Target, nucleoid-associated protein HOW73_42425 from Myxococcota: MQFRGGMNELMRQAARMQRKIDERKAQLKDEEVSSAAAGEKVRVVATCEGKLRSITIDPEFLQAEGLEMTMDAVVAAANTALEEADKKVEAELNKITGGIKIPGM

Starting design, a 74-residue minibinder: MKFTFVKSAKWEIKNSRVTFSAFKSEKGYLIKVQQPDQIWALVLSKEENTVTMRELPASSTDEQVFDLAREILQ

Predicted starting complex, target first:
């Protein structure tokens, strides 16, 4: 084992791991996660890329509770869906890293 | 018809950024949901008791979103 050779091998292994991470993120980007608020009256679907894909509102909830309550429910469901999407990505990347957190990920 | 601003909310985590804006009119409501690459217009009709969702380019102006909502609500 050589000093310079060991460092070069370590850097190549790190680059290879980073490439696998990027590839898995690209594979995951369109996978969906959903969340609901207000007892299922509002549902949001988001992608693992963080893109909101659909928002469904029960019209009876809007009539009963009004615009401001409906708006709050939409915000809550969207926040939860995006958080769950982030958690899903983290879990998948942990399979590549063996559960070791990588700064900046 | 006129759309009157009611409230907005923002949410941001890492690279996910969303702005929600609610507007009211005589025939219904509009919730505009803005992300960096898209806008969703949620148009809620009082008369028909319906919710309609439409996607618009992120570059759309508020006037363009309002015009779409007017088409849906008329």
């Amino acid at each position: 084992m050589q000093f310079r050779g060991g460092m070069n091998e370590l850097m190549r292994q790190a680059a290879r791991m980073q490439r696998k991470i990027d590839e898995r993120k690209a594979q995951l980007k369109d996978e969906e996660v959903s969340s609901a608020a207000a007892g299922e009256k509002v549902r949001v679907v988001a992608t693992c890329e963080g893109k909101l894909r659909s928002i469904t509102i029960d019209p009876e909830f809007l009539q009963a509770e009004g615009l401001e309550m409906t708006m709050d429910a939409v915000v809550a469901a969207a926040n939860t869906a995006l958080e769950e999407a982030d958690k899903k990505v983290e879990a998948e990347l942990n399979k590549i890293t063996g559960g070791i957190k990588i700064p900046g990920m | 018809m006129k759309f009157t601003f009611v409230k907005s909310a923002k949410w941001e985590i890492k690279n996910s950024r969303v702005t929600f804006s609610a507007f009211k009119s005589e025939k219904g409501y509009l919730i505009k949901v803005q992300q960096p690459d898209q806008i969703w217009a949620l148009v809620l009709s009082k008369e028909e008791n319906t919710v309609t969702m439409r996607e618009l380019p992120a570059s759309s102006t508020d006037e363009q979103v309002f015009d779409l909502a007017r088409e849906i609500l008329q």

All structures and binding outcomes here were predicted, with no experimental measurements behind them.

## Design 1: A22L/N49H

In the starting binder, A22 on strand 2 lay against target L67 and M71, and N49 on strand 5 against target P59. Carrying A22L/N49H, the binder was predicted to bind far worse than the start, which remained the working design. No reliable complex emerged. Leucine may have crowded the target helix, but neither mutation was tested alone.

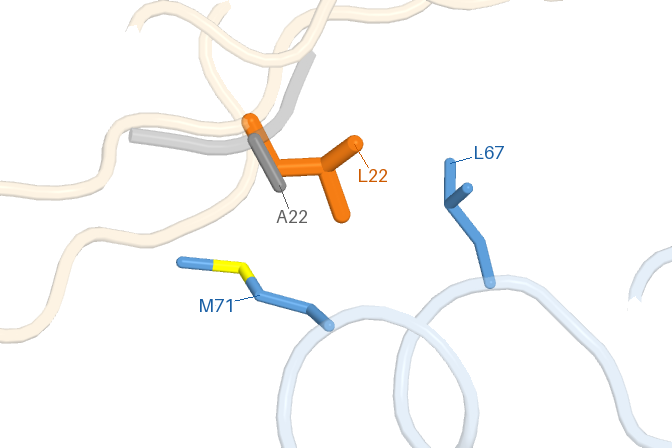
Binder A22L, with the old side chain in gray, the new one in orange, and target L67 and M71 in blue. Throughout, dashed lines are the polar contacts of just the one model drawn; the description keeps to bonds found in a majority of the models.

## Design 2: L42F/N49S

Binder L42 on strand 4 touched target I55, and binder N49 touched target P59. L42F/N49S was computed to be strongly unfavorable for binding and was dropped. The binder could not be placed with confidence, so the contacts did not reveal which mutation did the damage.

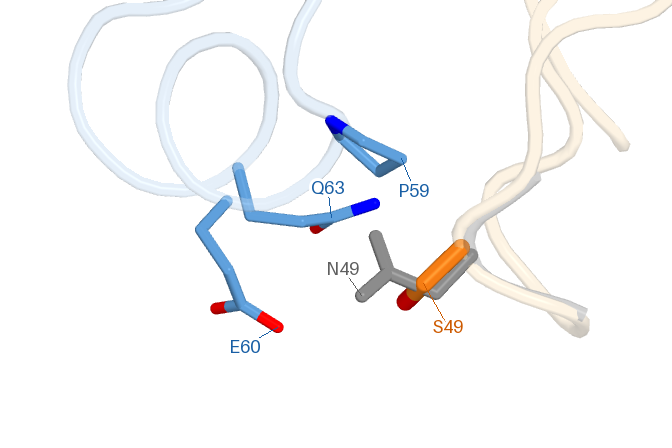
Binder N49S, laid onto the earlier design's pose, with target P59, E60 and Q63.

## Design 3: Q35L

Logged Q35L on strand 3, where the glutamine had hydrogen-bonded to the backbone of target G50 and L52 and leaned on L52. Predicted affinity: much worsened, and the mutation was discarded. No dependable binding mode remained, plausibly because leucine has no amide to pair with that exposed backbone.

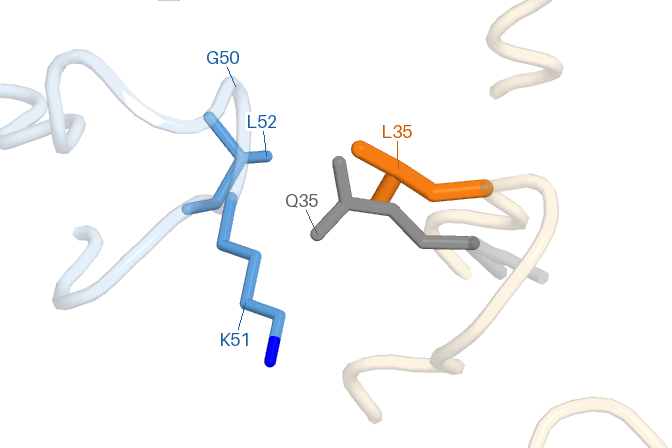
Binder Q35L beside target G50, K51 and L52.

## Design 4: N49T

N49T changed only the asparagine resting on target P59. Carrying it, the binder was impaired in predicted binding relative to the working design, which stood. Threonine still reached the proline, but binder W40 lost its hydrogen bond to the target L52 backbone, and binder M53 left target I55. The branched side chain may have shifted how the sheet sat.

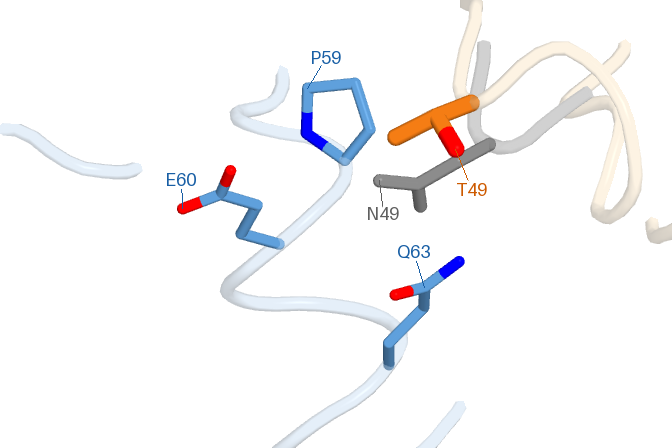
Binder N49T near target P59, E60 and Q63.

## Design 5: I13T

Binder I13, in a loop, only grazed target D86. I13T was predicted to be favorable for binding and entered the working design. Threonine hydrogen-bonded to the aspartate, its hydroxyl probably suiting a carboxylate better than a hydrocarbon did. Binder A9 gained packing with target V75, and binder W40 with target S54 and I55, although hydrogen bonds from binder Q35 to target G50 and binder W40 to target L52 lapsed.

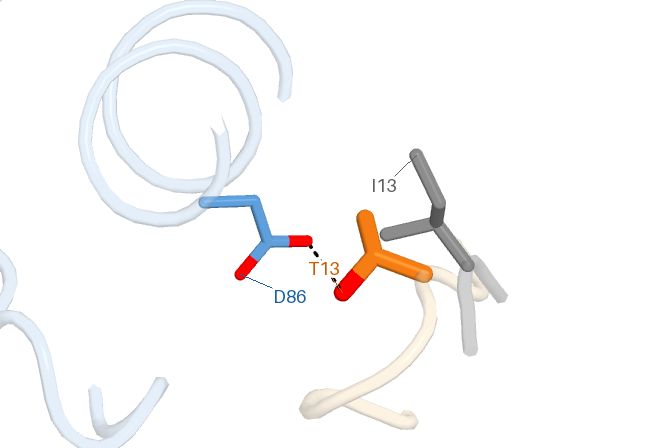
Binder I13T next to target D86.

## Design 6: A9L/S16F

Logged A9L/S16F. Binder A9 on strand 1 had touched target V75, while loop residue S16 had hydrogen-bonded to the target G50 backbone and contacted target G50 and L82. Modelled affinity: sharply worsened, so neither was kept. The binder's placement became uncertain. Added bulk at either site, or loss of the serine hydroxyl, could have been responsible.

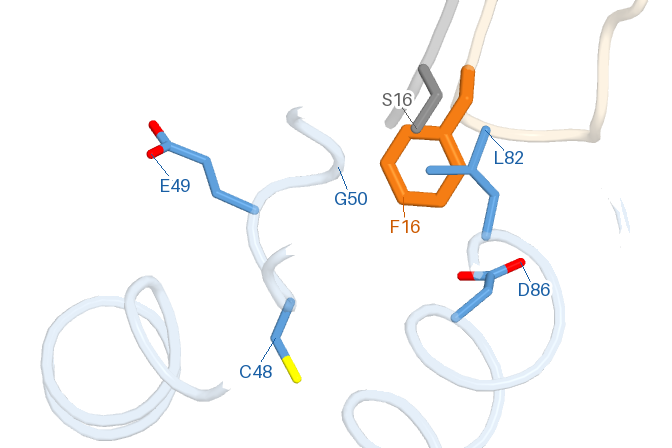
Binder S16F with target C48, E49, G50, L82 and D86.

## Design 7: A22V

A22V enlarged the alanine facing target L67 and M71. With it, the binder was expected to bind far more weakly than the working design, which was retained. Valine kept only target M71, and binder V6 and A9 lost their hold on the same helix. Despite regained hydrogen bonds to the target backbone, the extra bulk seemed to pry strand 1 away.

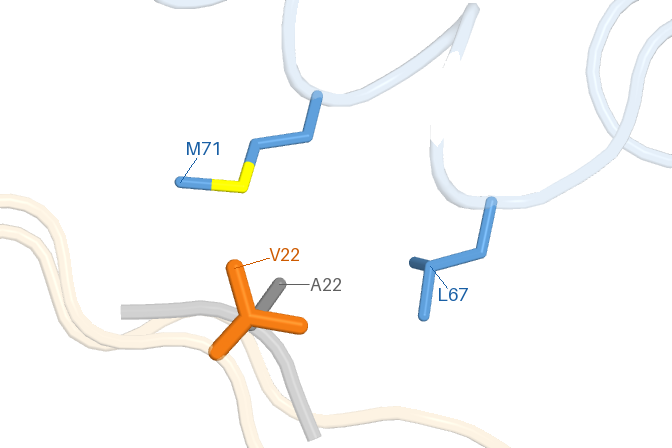
Binder A22V facing target L67 and M71.

## Design 8: F20I

Binder F20 on strand 2 spanned target M71, V74, V75 and A78. F20I was favorable for computed binding and joined I13T in the working design. Isoleucine kept target M71 and V74, while binder W11 picked up target V75 and A78 and hydrogen-bonded to N79. The smaller residue probably let the tryptophan settle onto the helix. Binder T13, however, lost its bond to target D86.

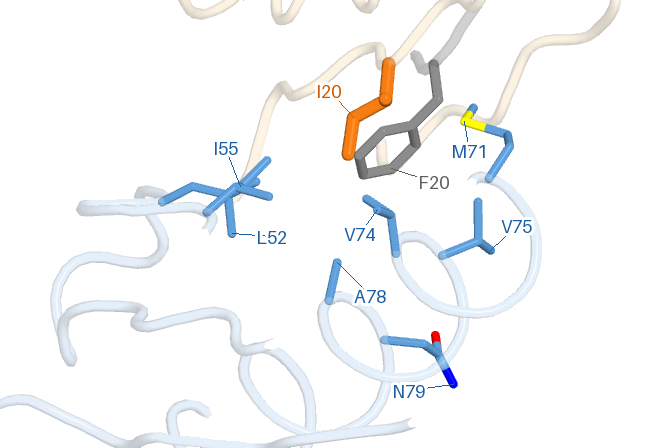
Binder F20I among target L52, I55, M71, V74, V75, A78 and N79.

## Design 9: A22M

Logged A22M, again at the alanine against target L67 and M71. Predicted affinity: worsened, and alanine stayed. Methionine touched both residues, but nearby binder V6, I20 and I31 each lost packing on the helix. Its flexibility may have made it less disruptive than branched valine, though space still appeared tight.

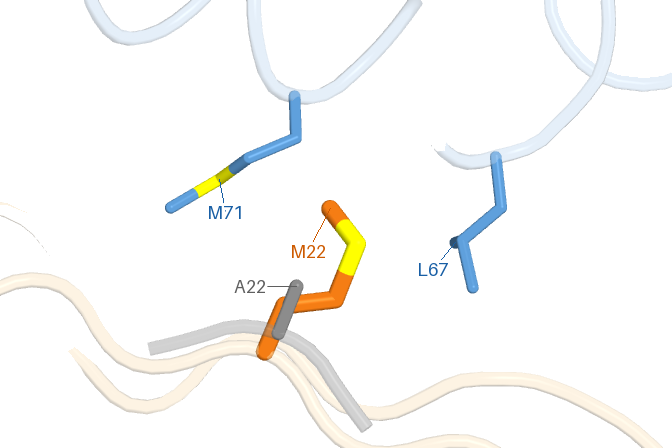
Binder A22M beside target L67 and M71.

## Design 10: A9L/I31L

Binder A9 met target V75, and binder I31 on strand 3 met target L67. Carrying A9L/I31L, the binder was severely impaired in modelled binding, and the pair was set aside. Binder L9 still touched target V75, binder L31 switched to target M71, and binder V6 came off target L67 and E68. Either mutation may have disturbed the fit along the helix.

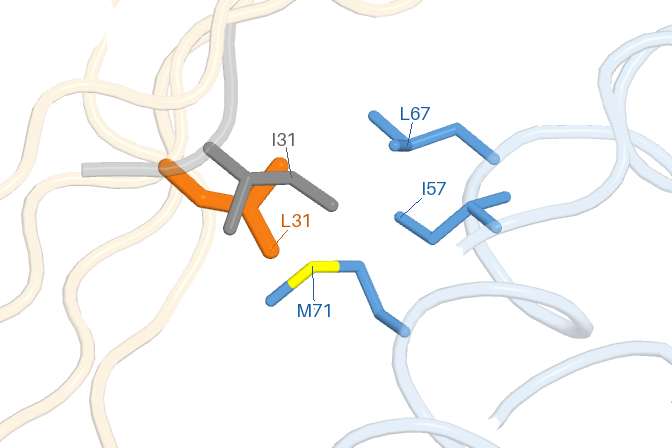
Binder I31L with target I57, L67 and M71.

## Design 11: V51F

In the working design, V51 on strand 5 sat against target P59. V51F was predicted to be unfavorable for binding and was not kept. The ring reached target I55, T56 and I57 instead, but binder A9 lost target V75 and binder S16 lost its bond to target G50. Accommodating the ring probably cost contacts farther away.

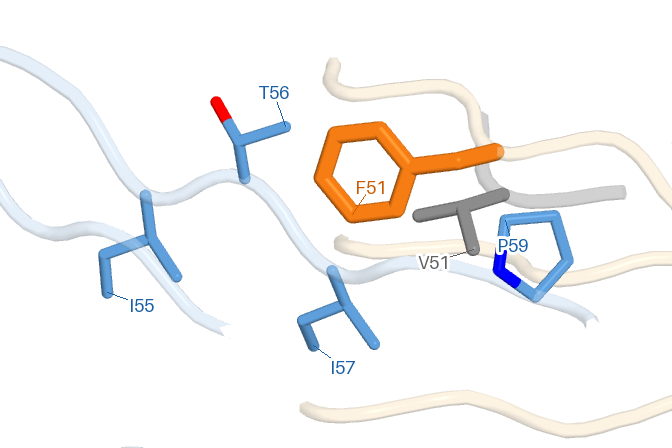
Binder V51F alongside target I55, T56, I57 and P59.

## Design 12: S8L/Y29W

Logged S8L/Y29W. Binder S8 on strand 1 had only brushed target M71, and binder Y29 on strand 3 had covered target L62 and L67. Expected affinity: roughly maintained, leaving the working design as it was. The leucine remained peripheral, while the tryptophan kept the tyrosine's partners and added target Q63. Either aromatic ring seemed able to cover this patch.

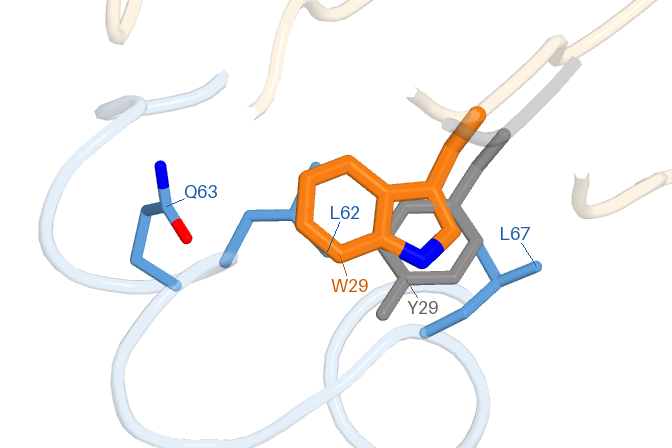
Binder Y29W with target L62, Q63 and L67.

## Design 13: L44I

Binder L44 on strand 4 contacted target I57 and L62. Carrying L44I, the binder was essentially unchanged in predicted binding, and leucine was retained. Isoleucine held only target L62, suggesting that the contact with target I57 contributed little from this position.

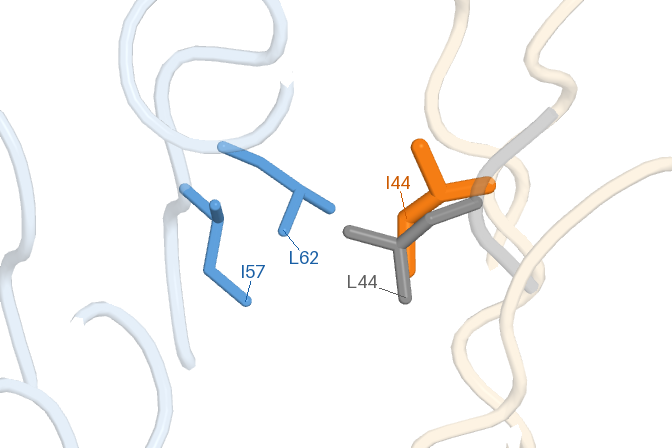
Binder L44I near target I57 and L62.

## Design 14: N15Q

Binder loop residue N15 hydrogen-bonded to target D86. N15Q was computed to be about neutral for binding and was not adopted. Glutamine lost the bond and merely skimmed target C48, E49, G50 and D86. That bond was perhaps worth little because water could replace it.

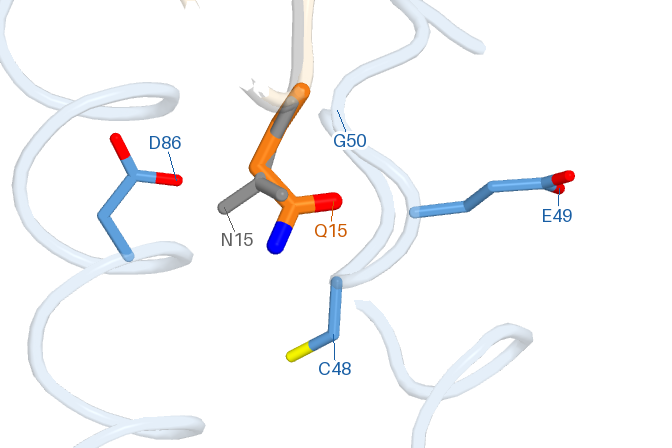
Binder N15Q beside target C48, E49, G50 and D86.

## Design 15: I20M

Logged I20M, at the isoleucine touching target M71 and V74. Predicted affinity: worsened, so isoleucine stayed. Methionine kept the same partners, but binder A9 lost target V75 and binder Q35 lost its bond to the target L52 backbone. Compact, strand-favoring isoleucine probably fitted better than either methionine or phenylalanine.

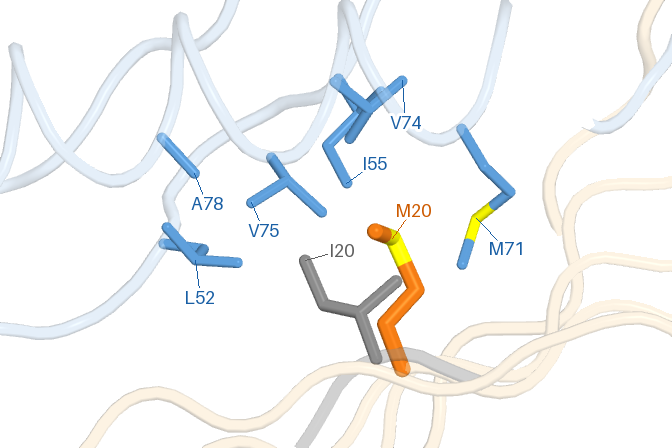
Binder I20M among target L52, I55, M71, V74, V75 and A78.

## Design 16: S21E/L44Y

Binder S21 on strand 2 scarcely reached target M71, while binder L44 lay on target I57 and L62. Carrying S21E/L44Y, the binder improved in predicted binding and became the working design. Glutamate stayed marginal to the interface, whereas tyrosine spread over target P59, L62 and Q63. The ring's coverage of this short helix was the likelier cause, but the mutations were not separated.

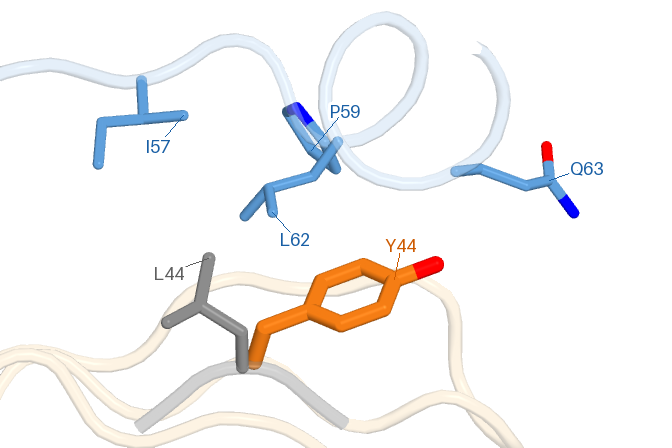
Binder L44Y with target I57, P59, L62 and Q63.

## Design 17: Y29V/Q35Y

Binder Y29 covered target L62 and L67, and binder Q35 touched target L52 and hydrogen-bonded to its backbone. Y29V/Q35Y was strongly unfavorable for modelled binding and was rejected. No trustworthy complex was obtained. Losing the ring at position 29, the amide at 35, or both could have explained it.

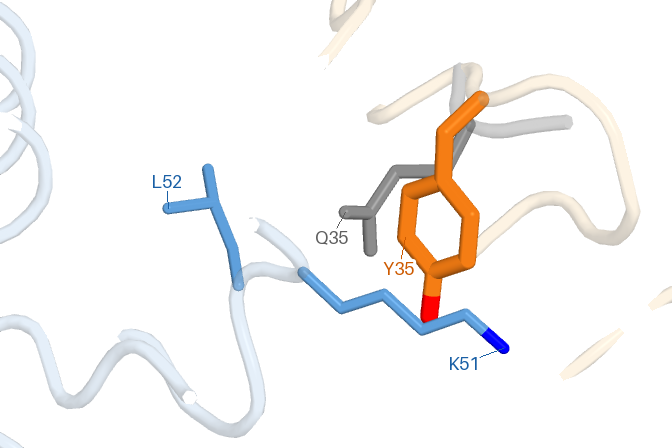
Binder Q35Y next to target K51 and L52.

## Resulting design

The best design came from design 16, carried I13T/F20I/S21E/L44Y, and was predicted to bind far better than the start, with a confidently modelled interface.

Final sequence: MKFTFVKSAKWETKNSRVTIEAFKSEKGYLIKVQQPDQIWALVYSKEENTVTMRELPASSTDEQVFDLAREILQ

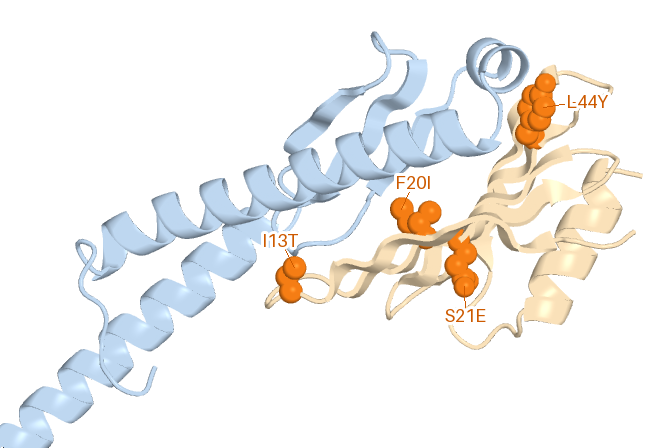
The whole final complex, with the target in pale blue, the binder in pale orange, and side chains that differ from the start as orange spheres.

## What the predictions favored

The predictions favored a binder sheet fitted closely to the hydrophobic face of the target helix running through L67, M71, V75 and A78. Binder V6, A9, W11, I20, A22 and I31 lined it, with K7 forming a salt bridge to target D72. Binder position 22 did best as alanine, and position 20 as a compact, branched hydrophobe that apparently left room for W11.

Around target P59, L62 and Q63, the predictions accommodated aromatic rings at binder positions 29 and 44, and preferred asparagine to threonine at 49. At the target G50–L52 loop they favored binder Q35, with its backbone-binding amide. Near target D86, polar threonine outperformed isoleucine at binder position 13, although its hydrogen bond did not persist.

The predictions argued against enlarging binder A22, placing phenylalanine at 51, or replacing Q35 with a hydrophobe. Bulkier residues at binder positions 9, 16 and 42 were also suspect, though tried only in pairs. Added local contact brought no predicted benefit when strand 1 lost its packing on the target helix.